# A nanobody against peptide deformylase

The target is a peptide deformylase from the Patescibacteria group, an enzyme that removes the formyl group from newly made proteins. The binding site combines a largely hydrophobic helical surface with neighboring strands and loops that carry both nonpolar and charged side chains.

Target sequence: MIVTYPNKLLRQKSTTVKTEEFSSPEIKKLIADMKYWIKKAGGVGLAAVQIGTLKRIILVEIDGNIGAYINPKITKRSLKKIAIEEGCLSVPGKNGYVKRSQKITVKTLNEQGDMIKLDLKNIPSIIFQHEIDHLNGVLFIDKLIKK

Starting nanobody: EVQLLESGGGLVQAGDSLRLSCAASGRTFSIDIMGWFRQAPGKEREFVAAISLAWGITYYADSVKGRFTISRDNAKNTVYLQMNSLKPEDTAIYYCAAGEPTGPDAYYRPEGYNYWGQGTQVTVSS

Structure prediction before any mutation:
Amino acid sequence: MIVTYPNKLLRQKSTTVKTEEFSSPEIKKLIADMKYWIKKAGGVGLAAVQIGTLKRIILVEIDGNIGAYINPKITKRSLKKIAIEEGCLSVPGKNGYVKRSQKITVKTLNEQGDMIKLDLKNIPSIIFQHEIDHLNGVLFIDKLIKK
Amino acid sequence: EVQLLESGGGLVQAGDSLRLSCAASGRTFSIDIMGWFRQAPGKEREFVAAISLAWGITYYADSVKGRFTISRDNAKNTVYLQMNSLKPEDTAIYYCAAGEPTGPDAYYRPEGYNYWGQGTQVTVSS
Repeated sequence: MIVTYPNKLLRQKSTTVKTEEFSSPEIKKLIADMKYWIKKAGGVGLAAVQIGTLKRIILVEIDGNIGAYINPKITKRSLKKIAIEEGCLSVPGKNGYVKRSQKITVKTLNEQGDMIKLDLKNIPSIIFQHEIDHLNGVLFIDKLIKK
Repeated sequence: EVQLLESGGGLVQAGDSLRLSCAASGRTFSIDIMGWFRQAPGKEREFVAAISLAWGITYYADSVKGRFTISRDNAKNTVYLQMNSLKPEDTAIYYCAAGEPTGPDAYYRPEGYNYWGQGTQVTVSS
């Protein structure tokens, strides 16, 4: 089940997945459950907290493919920002414009456990920032710009 | 450097349905919205529908709400316009358009779009 605003769980910080946990059946099942819910709900991104688990794991669709990212951390942000209209599976019926960095660099574990570096721009950059905000208890409705 | 190719236009009877497709190619990573405009003879190009490519947020002109549905397939870089309950007033050339992020309130204006297709004719006879 997707956790929805105003549920206070969405405001809590998610915890880091420890190295010894990464291969665990629990983390693998969590990622599988996240993939089930993102597809069932038709989303382009999902954070584990949105299905009730406070772990730093997100899913992001890039070029039509959903990938899992563990302990993602933004290491660089462009000065240039862009505003696009966002929605959220956890805030049904609400949309709005949010200004975010056009380009970011993310350091993260992938689903295979490899540490990777992603240079993202435009839509993938925006989705990653949106999902990482969830890991910090931040919803897009906190960042709405006028109009 | 984004190219848009429309298909699916044609001649139909009032009350019929028709589905338009628009496939995007080239540097599609820079676009965030795709939509449809239409132009009847002697009239200005008018907004029909648009969809954001990230969260799939849809927008419709009042004249088509409830009859037309816009959708997207990000894996194919394609948007579709399902047109149901067609009326003679829907007769026009339908243009696919795509835009880069320009902020709020740009989606219904042609100036909010950087790339345009050639157009496909839709004719609805009574």

Residues are numbered sequentially along each chain, not by an antibody scheme. All structures and binding effects here are computed, and none has been tested experimentally. Each step modifies the best design so far, called the reference.

## CDR1, CDR2 and the strand around target E85

Step 1 changes binder D to G at position 32, I to T at 57, Y to D at 59 and D to R at 105. In the reference, D32 lies against target I84 and I123, I57 meets target E85, E86 and N95, Y59 hydrogen-bonds to target E85, and D105 grazes target Y97 and K147. Predicted binding moves sharply downward. The variant has no reliable placement and is dropped. An aspartate facing target E85 could be repelled, but that substitution is not isolated.

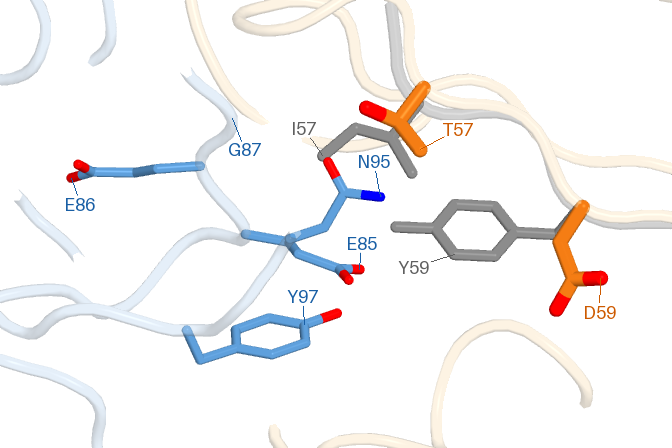
I to T at 57 and Y to D at 59, overlaid on the reference pose near target E85, E86 and N95, with old side chains gray, new ones orange and target residues blue. Throughout, dashed lines are the polar contacts of just the one model drawn; some don't hold up in repeat predictions, and the text doesn't count them.

Step 2 changes only D to N at position 32, beside target I84 and I123. The variant looks like neither a better nor a worse binder in the prediction, so the reference stands. N32 retains only target I123, and binder P101 loses its packing against target I82 and I84. The negative charge at 32 appears dispensable.

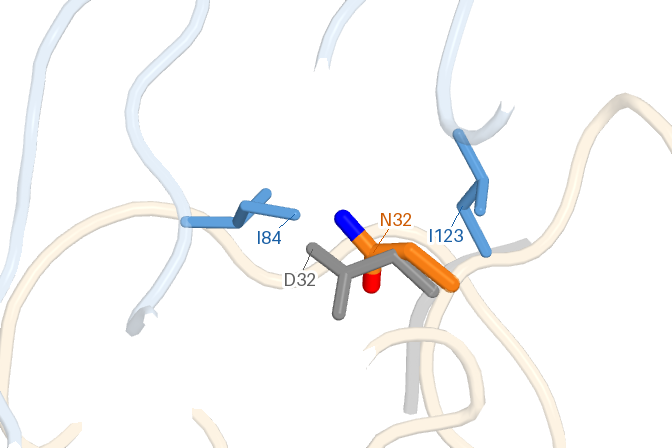
D to N at 32, beside target I84 and I123.

Step 3 combines F to I at position 29, D to E at 32, A to L at 54 and Y to R at 59. F29 rests on target K121, with a backbone hydrogen bond to target N122. D32 and A54 both touch target I123, and Y59 bonds to target E85. The variant is predicted to lose much of its affinity and is discarded. Its bound arrangement is uncertain, so crowding by the larger leucine is only one possible cause.

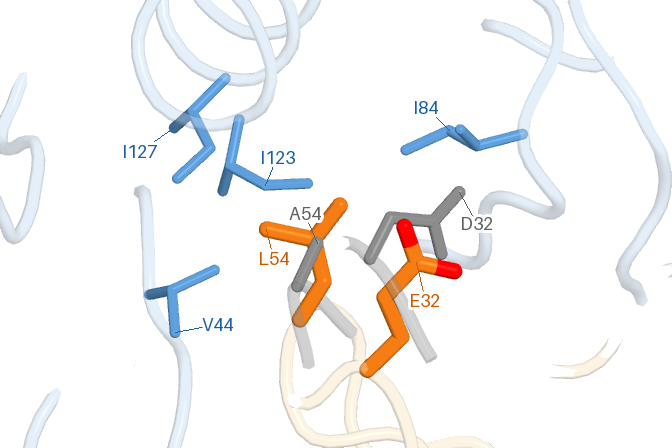
A to L at 54 and D to E at 32, near target V44, I84, I123 and I127.

## CDR3 at target Y97, and CDR2 at the helix

Step 4 substitutes P to Q at position 104, where proline contacts target Y97 and K147. The variant shows essentially unchanged predicted binding and is not kept. Glutamine retains target Y97, while binder F29 loses its backbone bond to target N122. The rigid proline ring seems unnecessary.

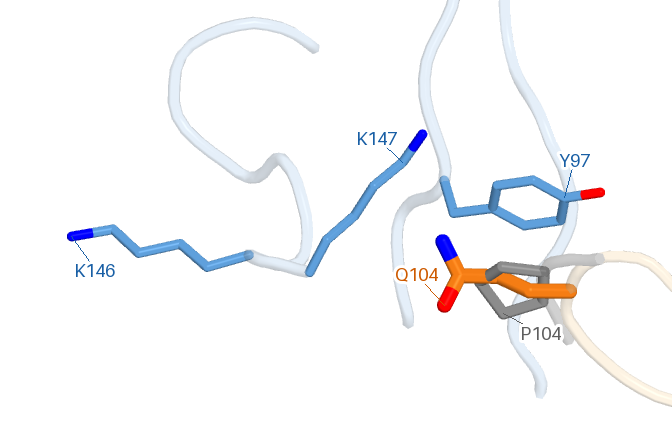
P to Q at 104, near target Y97, K146 and K147.

Step 5 changes I to Y at position 31, D to V at 32, W to L at 55 and I to K at 57. I31 brushes target I123, D32 touches target I84 and I123, and I57 lies along target E85, E86 and N95. W55 nestles among target V44, I84, E86, I126, I127 and H130, and hydrogen-bonds to the backbone of target G87. As a result of these substitutions, predicted affinity decreases greatly. No dependable complex emerges, and the reference stays. Losing tryptophan is a plausible cause, since leucine has neither its broad ring nor its side-chain hydrogen-bond donor.

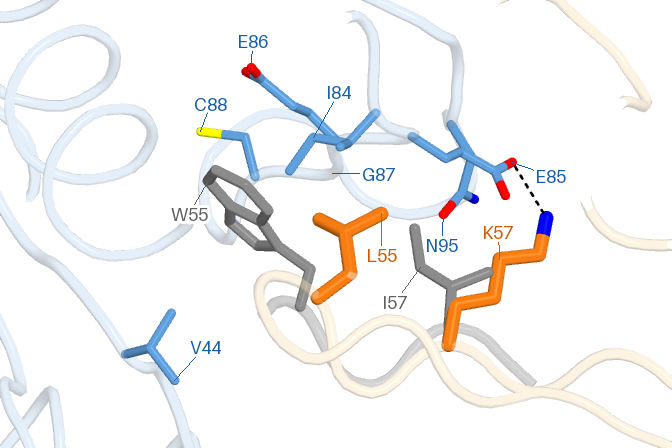
W to L at 55 and I to K at 57, near target V44, E85, G87 and N95.

Step 6 changes L to I at position 53, which only skims target I123. The binder bearing it is expected to engage the target about as tightly as the reference, which is retained. I53 skims target V44 instead, and binder F29 loses its backbone bond. Exchanging similar side chains at such a marginal contact probably matters little.

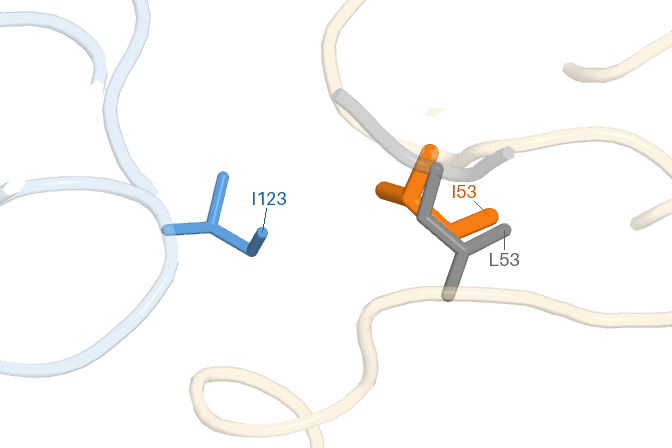
L to I at 53, beside target I123.

Step 7 revisits the proline next to target Y97 and K147, with P to F at position 104. Predicted binding moves in neither direction, so proline stays. Phenylalanine reaches target Y97, I145, K146 and K147, and binder D105 settles against target K147. A wider contact surface evidently need not improve a design.

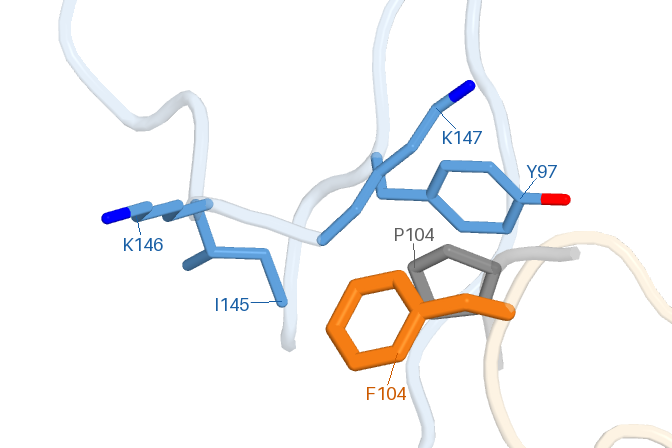
P to F at 104, with target Y97, I145, K146 and K147.

Step 8 brings D to E at position 32, W to L at 55, Y to T at 59 and P to M at 104. The original residues respectively touch target I84 and I123, the helix and G87, E85, and Y97 and K147. The variant looks like a far worse binder in the prediction and is set aside. It cannot be placed with confidence. Both variants with leucine at 55 fare badly, which suggests that tryptophan matters without proving it.

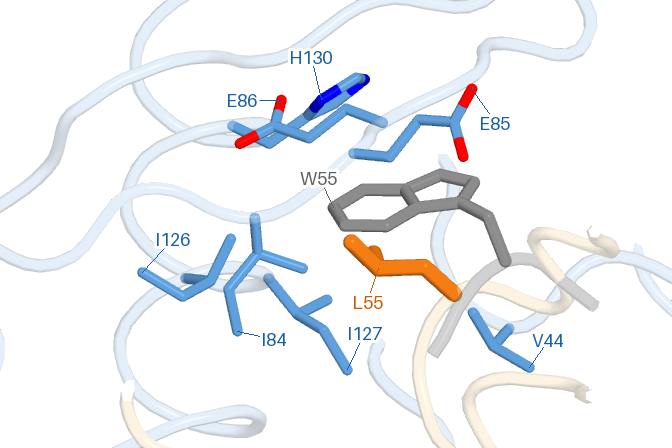
W to L at 55, among target V44, I84, I126, I127 and H130.

Step 9 changes S to N at position 30, A to E at 54, Y to W at 59 and G to L at 103. S30 grazes target N122, A54 sits against target I123, Y59 bonds to target E85, and G103 lightly touches target A83 and Y97. The variant suffers a large loss of predicted affinity and is dropped. Its position on the target is unresolved. Burying glutamate beside hydrophobic residues could be costly, although the other substitutions may contribute.

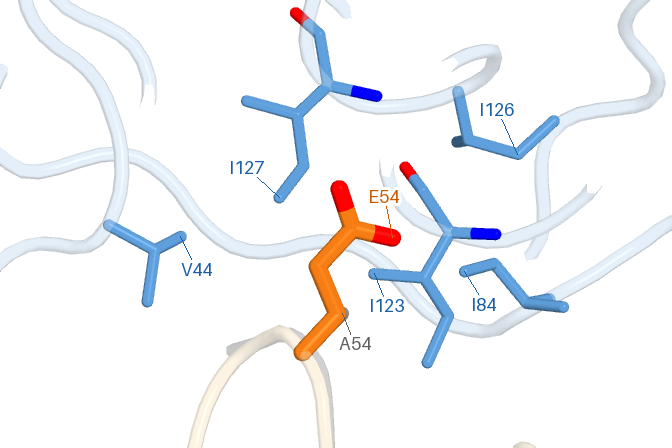
A to E at 54, overlaid on the reference pose near target V44, I123, I126 and I127.

## CDR1 and CDR3 around target I82, I84 and N122

Step 10 substitutes P to T at position 101, where proline leans on target I82 and I84. The variant shows about the same computed binding and is not adopted. Threonine merely brushes target A83, suggesting that proline's contacts contribute little.

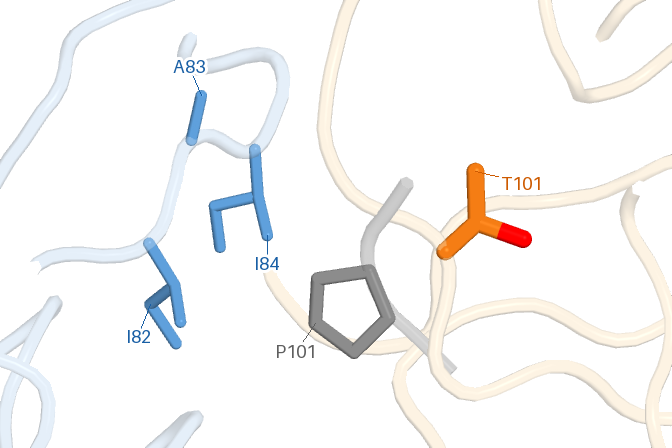
P to T at 101, beside target I82, A83 and I84.

Step 11 combines F to T at position 29, D to H at 32, P to I at 101 and P to Q at 104. Beforehand, F29 meets target K121 and N122, D32 meets target I84 and I123, P101 meets target I82 and I84, and P104 meets target Y97 and K147. As a result of the combination, predicted affinity increases, and this variant becomes the reference.

T29 keeps the backbone bond to target N122, H32 rests on target I84, and Q104 has no persistent contact. I101 spans target I82, I84 and N122, and its branched hydrocarbon may suit this patch better than proline or polar threonine. The credit cannot be assigned, though Q104 alone makes no evident difference in step 4.

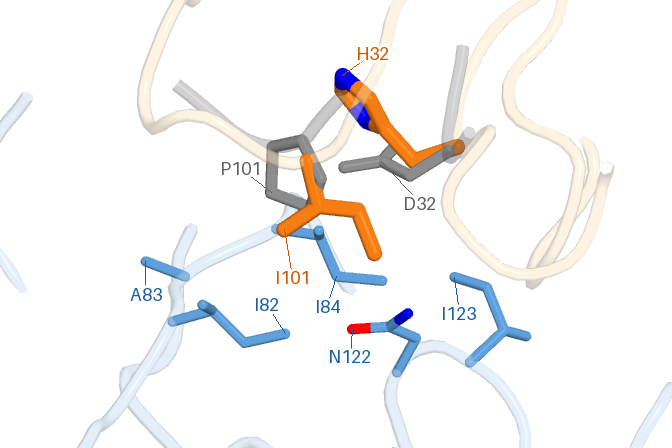
P to I at 101 and D to H at 32, near target I82, I84, N122 and I123.

Step 12 changes T to I at position 29, whose backbone bonds to target N122. The variant keeps its predicted affinity, and T29 stays. Isoleucine preserves the bond and adds contact with target K121. Phenylalanine, threonine and isoleucine can all support this bond, as befits a main-chain interaction.

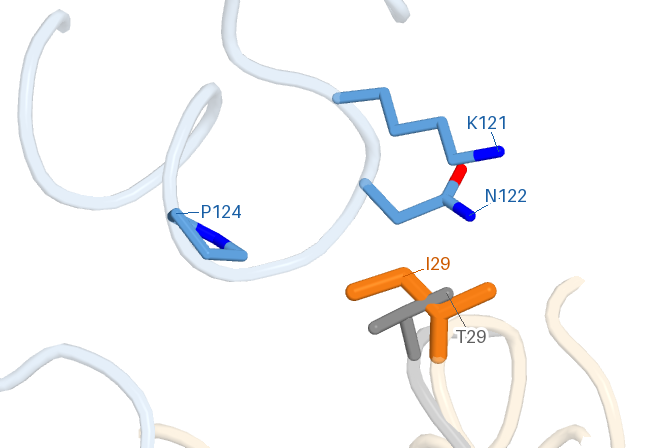
T to I at 29, near target K121, N122 and P124.

Step 13 changes G to D at position 103, in glancing contact with target K147. Predicted binding shifts neither up nor down, so glycine remains. Aspartate only grazes target Y97 and K147, and the opposite charges probably pair too loosely to help.

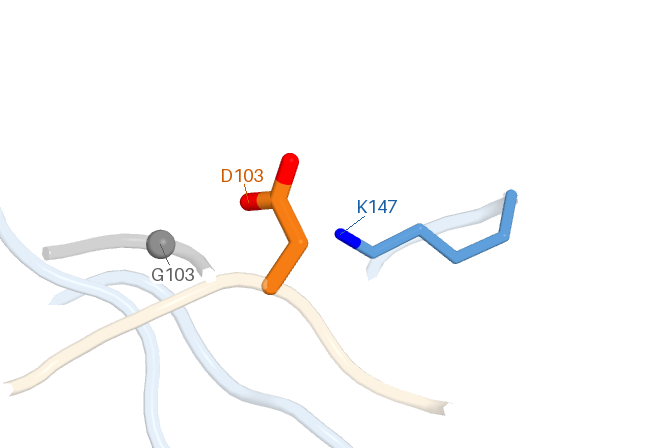
G to D at 103, near target K147.

Step 14 substitutes G to V at position 99, which has no lasting contact with the target. The variant looks like a better binder in the prediction and becomes the reference. Valine makes no lasting contact either, and binder W55 loses its packing against target I84, so contacts do not explain the gain. Replacing flexible glycine may steady CDR3.

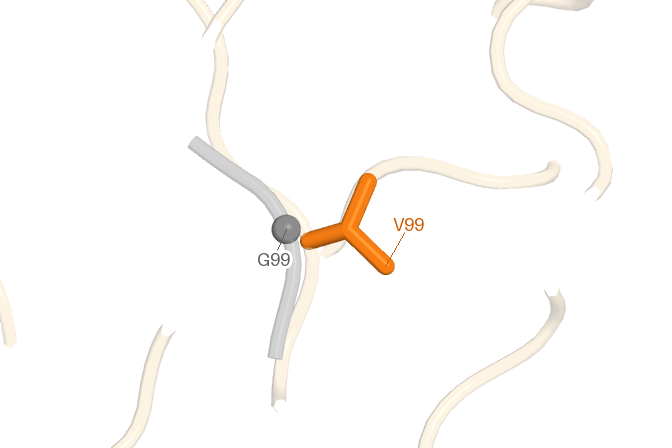
G to V at 99, with no target residue close enough to draw.

## The loops along target E85, N122 and K147

Step 15 changes L to I at position 53, I to Y at 57, I to A at 101 and D to E at 105. In the reference, L53 skims target I123, I57 touches target E85 and N95, I101 covers target I82, I84 and N122, and D105 forms a salt bridge with target K147. This binder is predicted to engage the target far less tightly and is dropped.

I53 has no stable contact, Y57 adds target G87, A101 scarcely reaches the patch, and E105 lies against target Y97 without the salt bridge. Binder T29 shifts its backbone bond to target I123, which binder A54 no longer presses against. Reduced packing at 101 and the lost charge pair plausibly outweigh the new contacts.

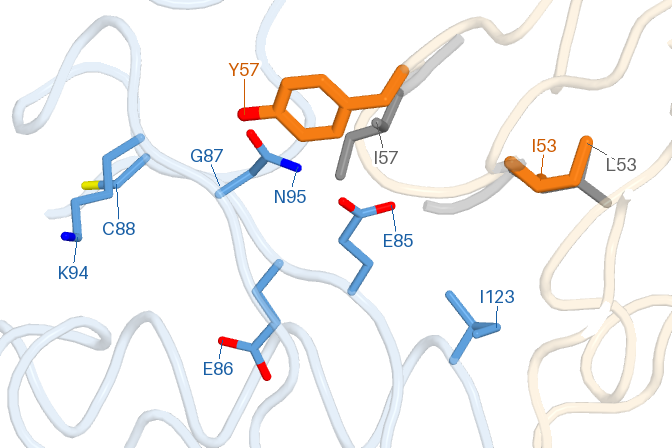
I to Y at 57 and L to I at 53, near target E85, G87, N95 and I123.

Step 16 changes S to G at position 30, L to F at 53, Y to Q at 59 and I to L at 101. S30 and L53 graze target N122 and I123 respectively, Y59 bonds to target E85, and I101 covers target I82, I84 and N122. The variant shows much poorer predicted binding, and the reference stands.

G30 makes no stable contact, F53 brushes target V44, Q59 only grazes target E85, and L101 misses target I84. Binder T29 loses its backbone bond, and binder D105 trades its salt bridge for a hydrogen bond to target Y97. These losses may well add up.

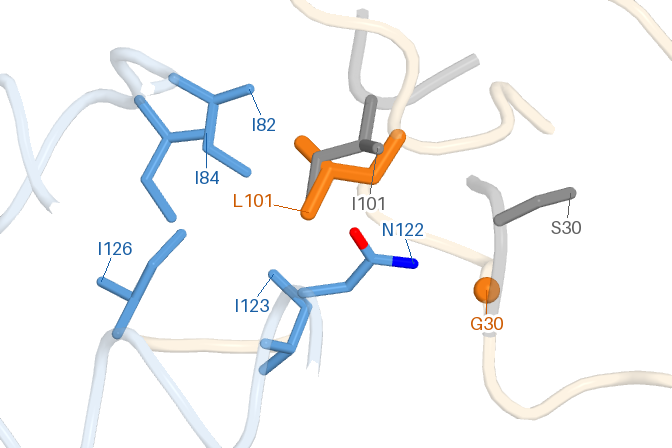
I to L at 101 and S to G at 30, near target I82, I84 and N122.

## The whole interface

The best design comes from step 14 and is predicted to bind far better than the start. It carries F to T at 29, D to H at 32, G to V at 99, P to I at 101 and P to Q at 104.

Final nanobody: EVQLLESGGGLVQAGDSLRLSCAASGRTTSIHIMGWFRQAPGKEREFVAAISLAWGITYYADSVKGRFTISRDNAKNTVYLQMNSLKPEDTAIYYCAAVEITGQDAYYRPEGYNYWGQGTQVTVSS

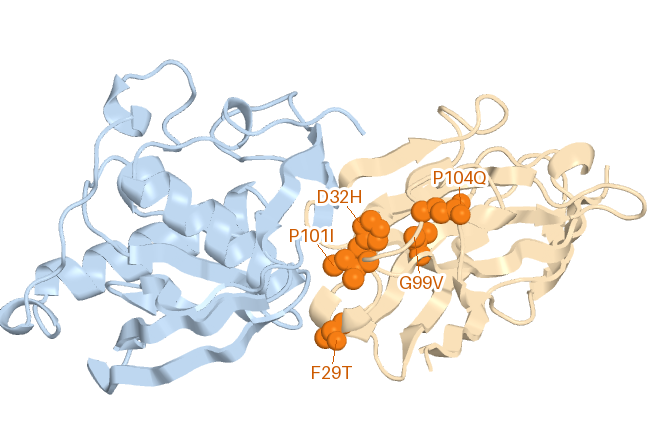
The final complex, with the target pale blue, the binder pale orange and side chains that differ from the start as orange spheres.

The predictions favor a CDR2 with tryptophan at 55 against the target's helix and G87 backbone, a small residue at 54, isoleucine at 57, and tyrosine at 59 bonding to target E85. In CDR3, they favor valine over glycine at 99, isoleucine at 101 over target I82 and I84, and aspartate at 105 paired with target K147. CDR1 contributes histidine at 32 against target I84 and a backbone bond from 29 to target N122. Only the benefit of V99 is isolated, and the other preferences are inferred from contacts and combined substitutions.

Binder positions 29, 32, 53, 103 and 104 tolerate the single substitutions tried, without gain. The predictions lean against bulk or charge at 54, replacing binder W55 or Y59, shrinking binder I101, and disturbing several of these contacts at once.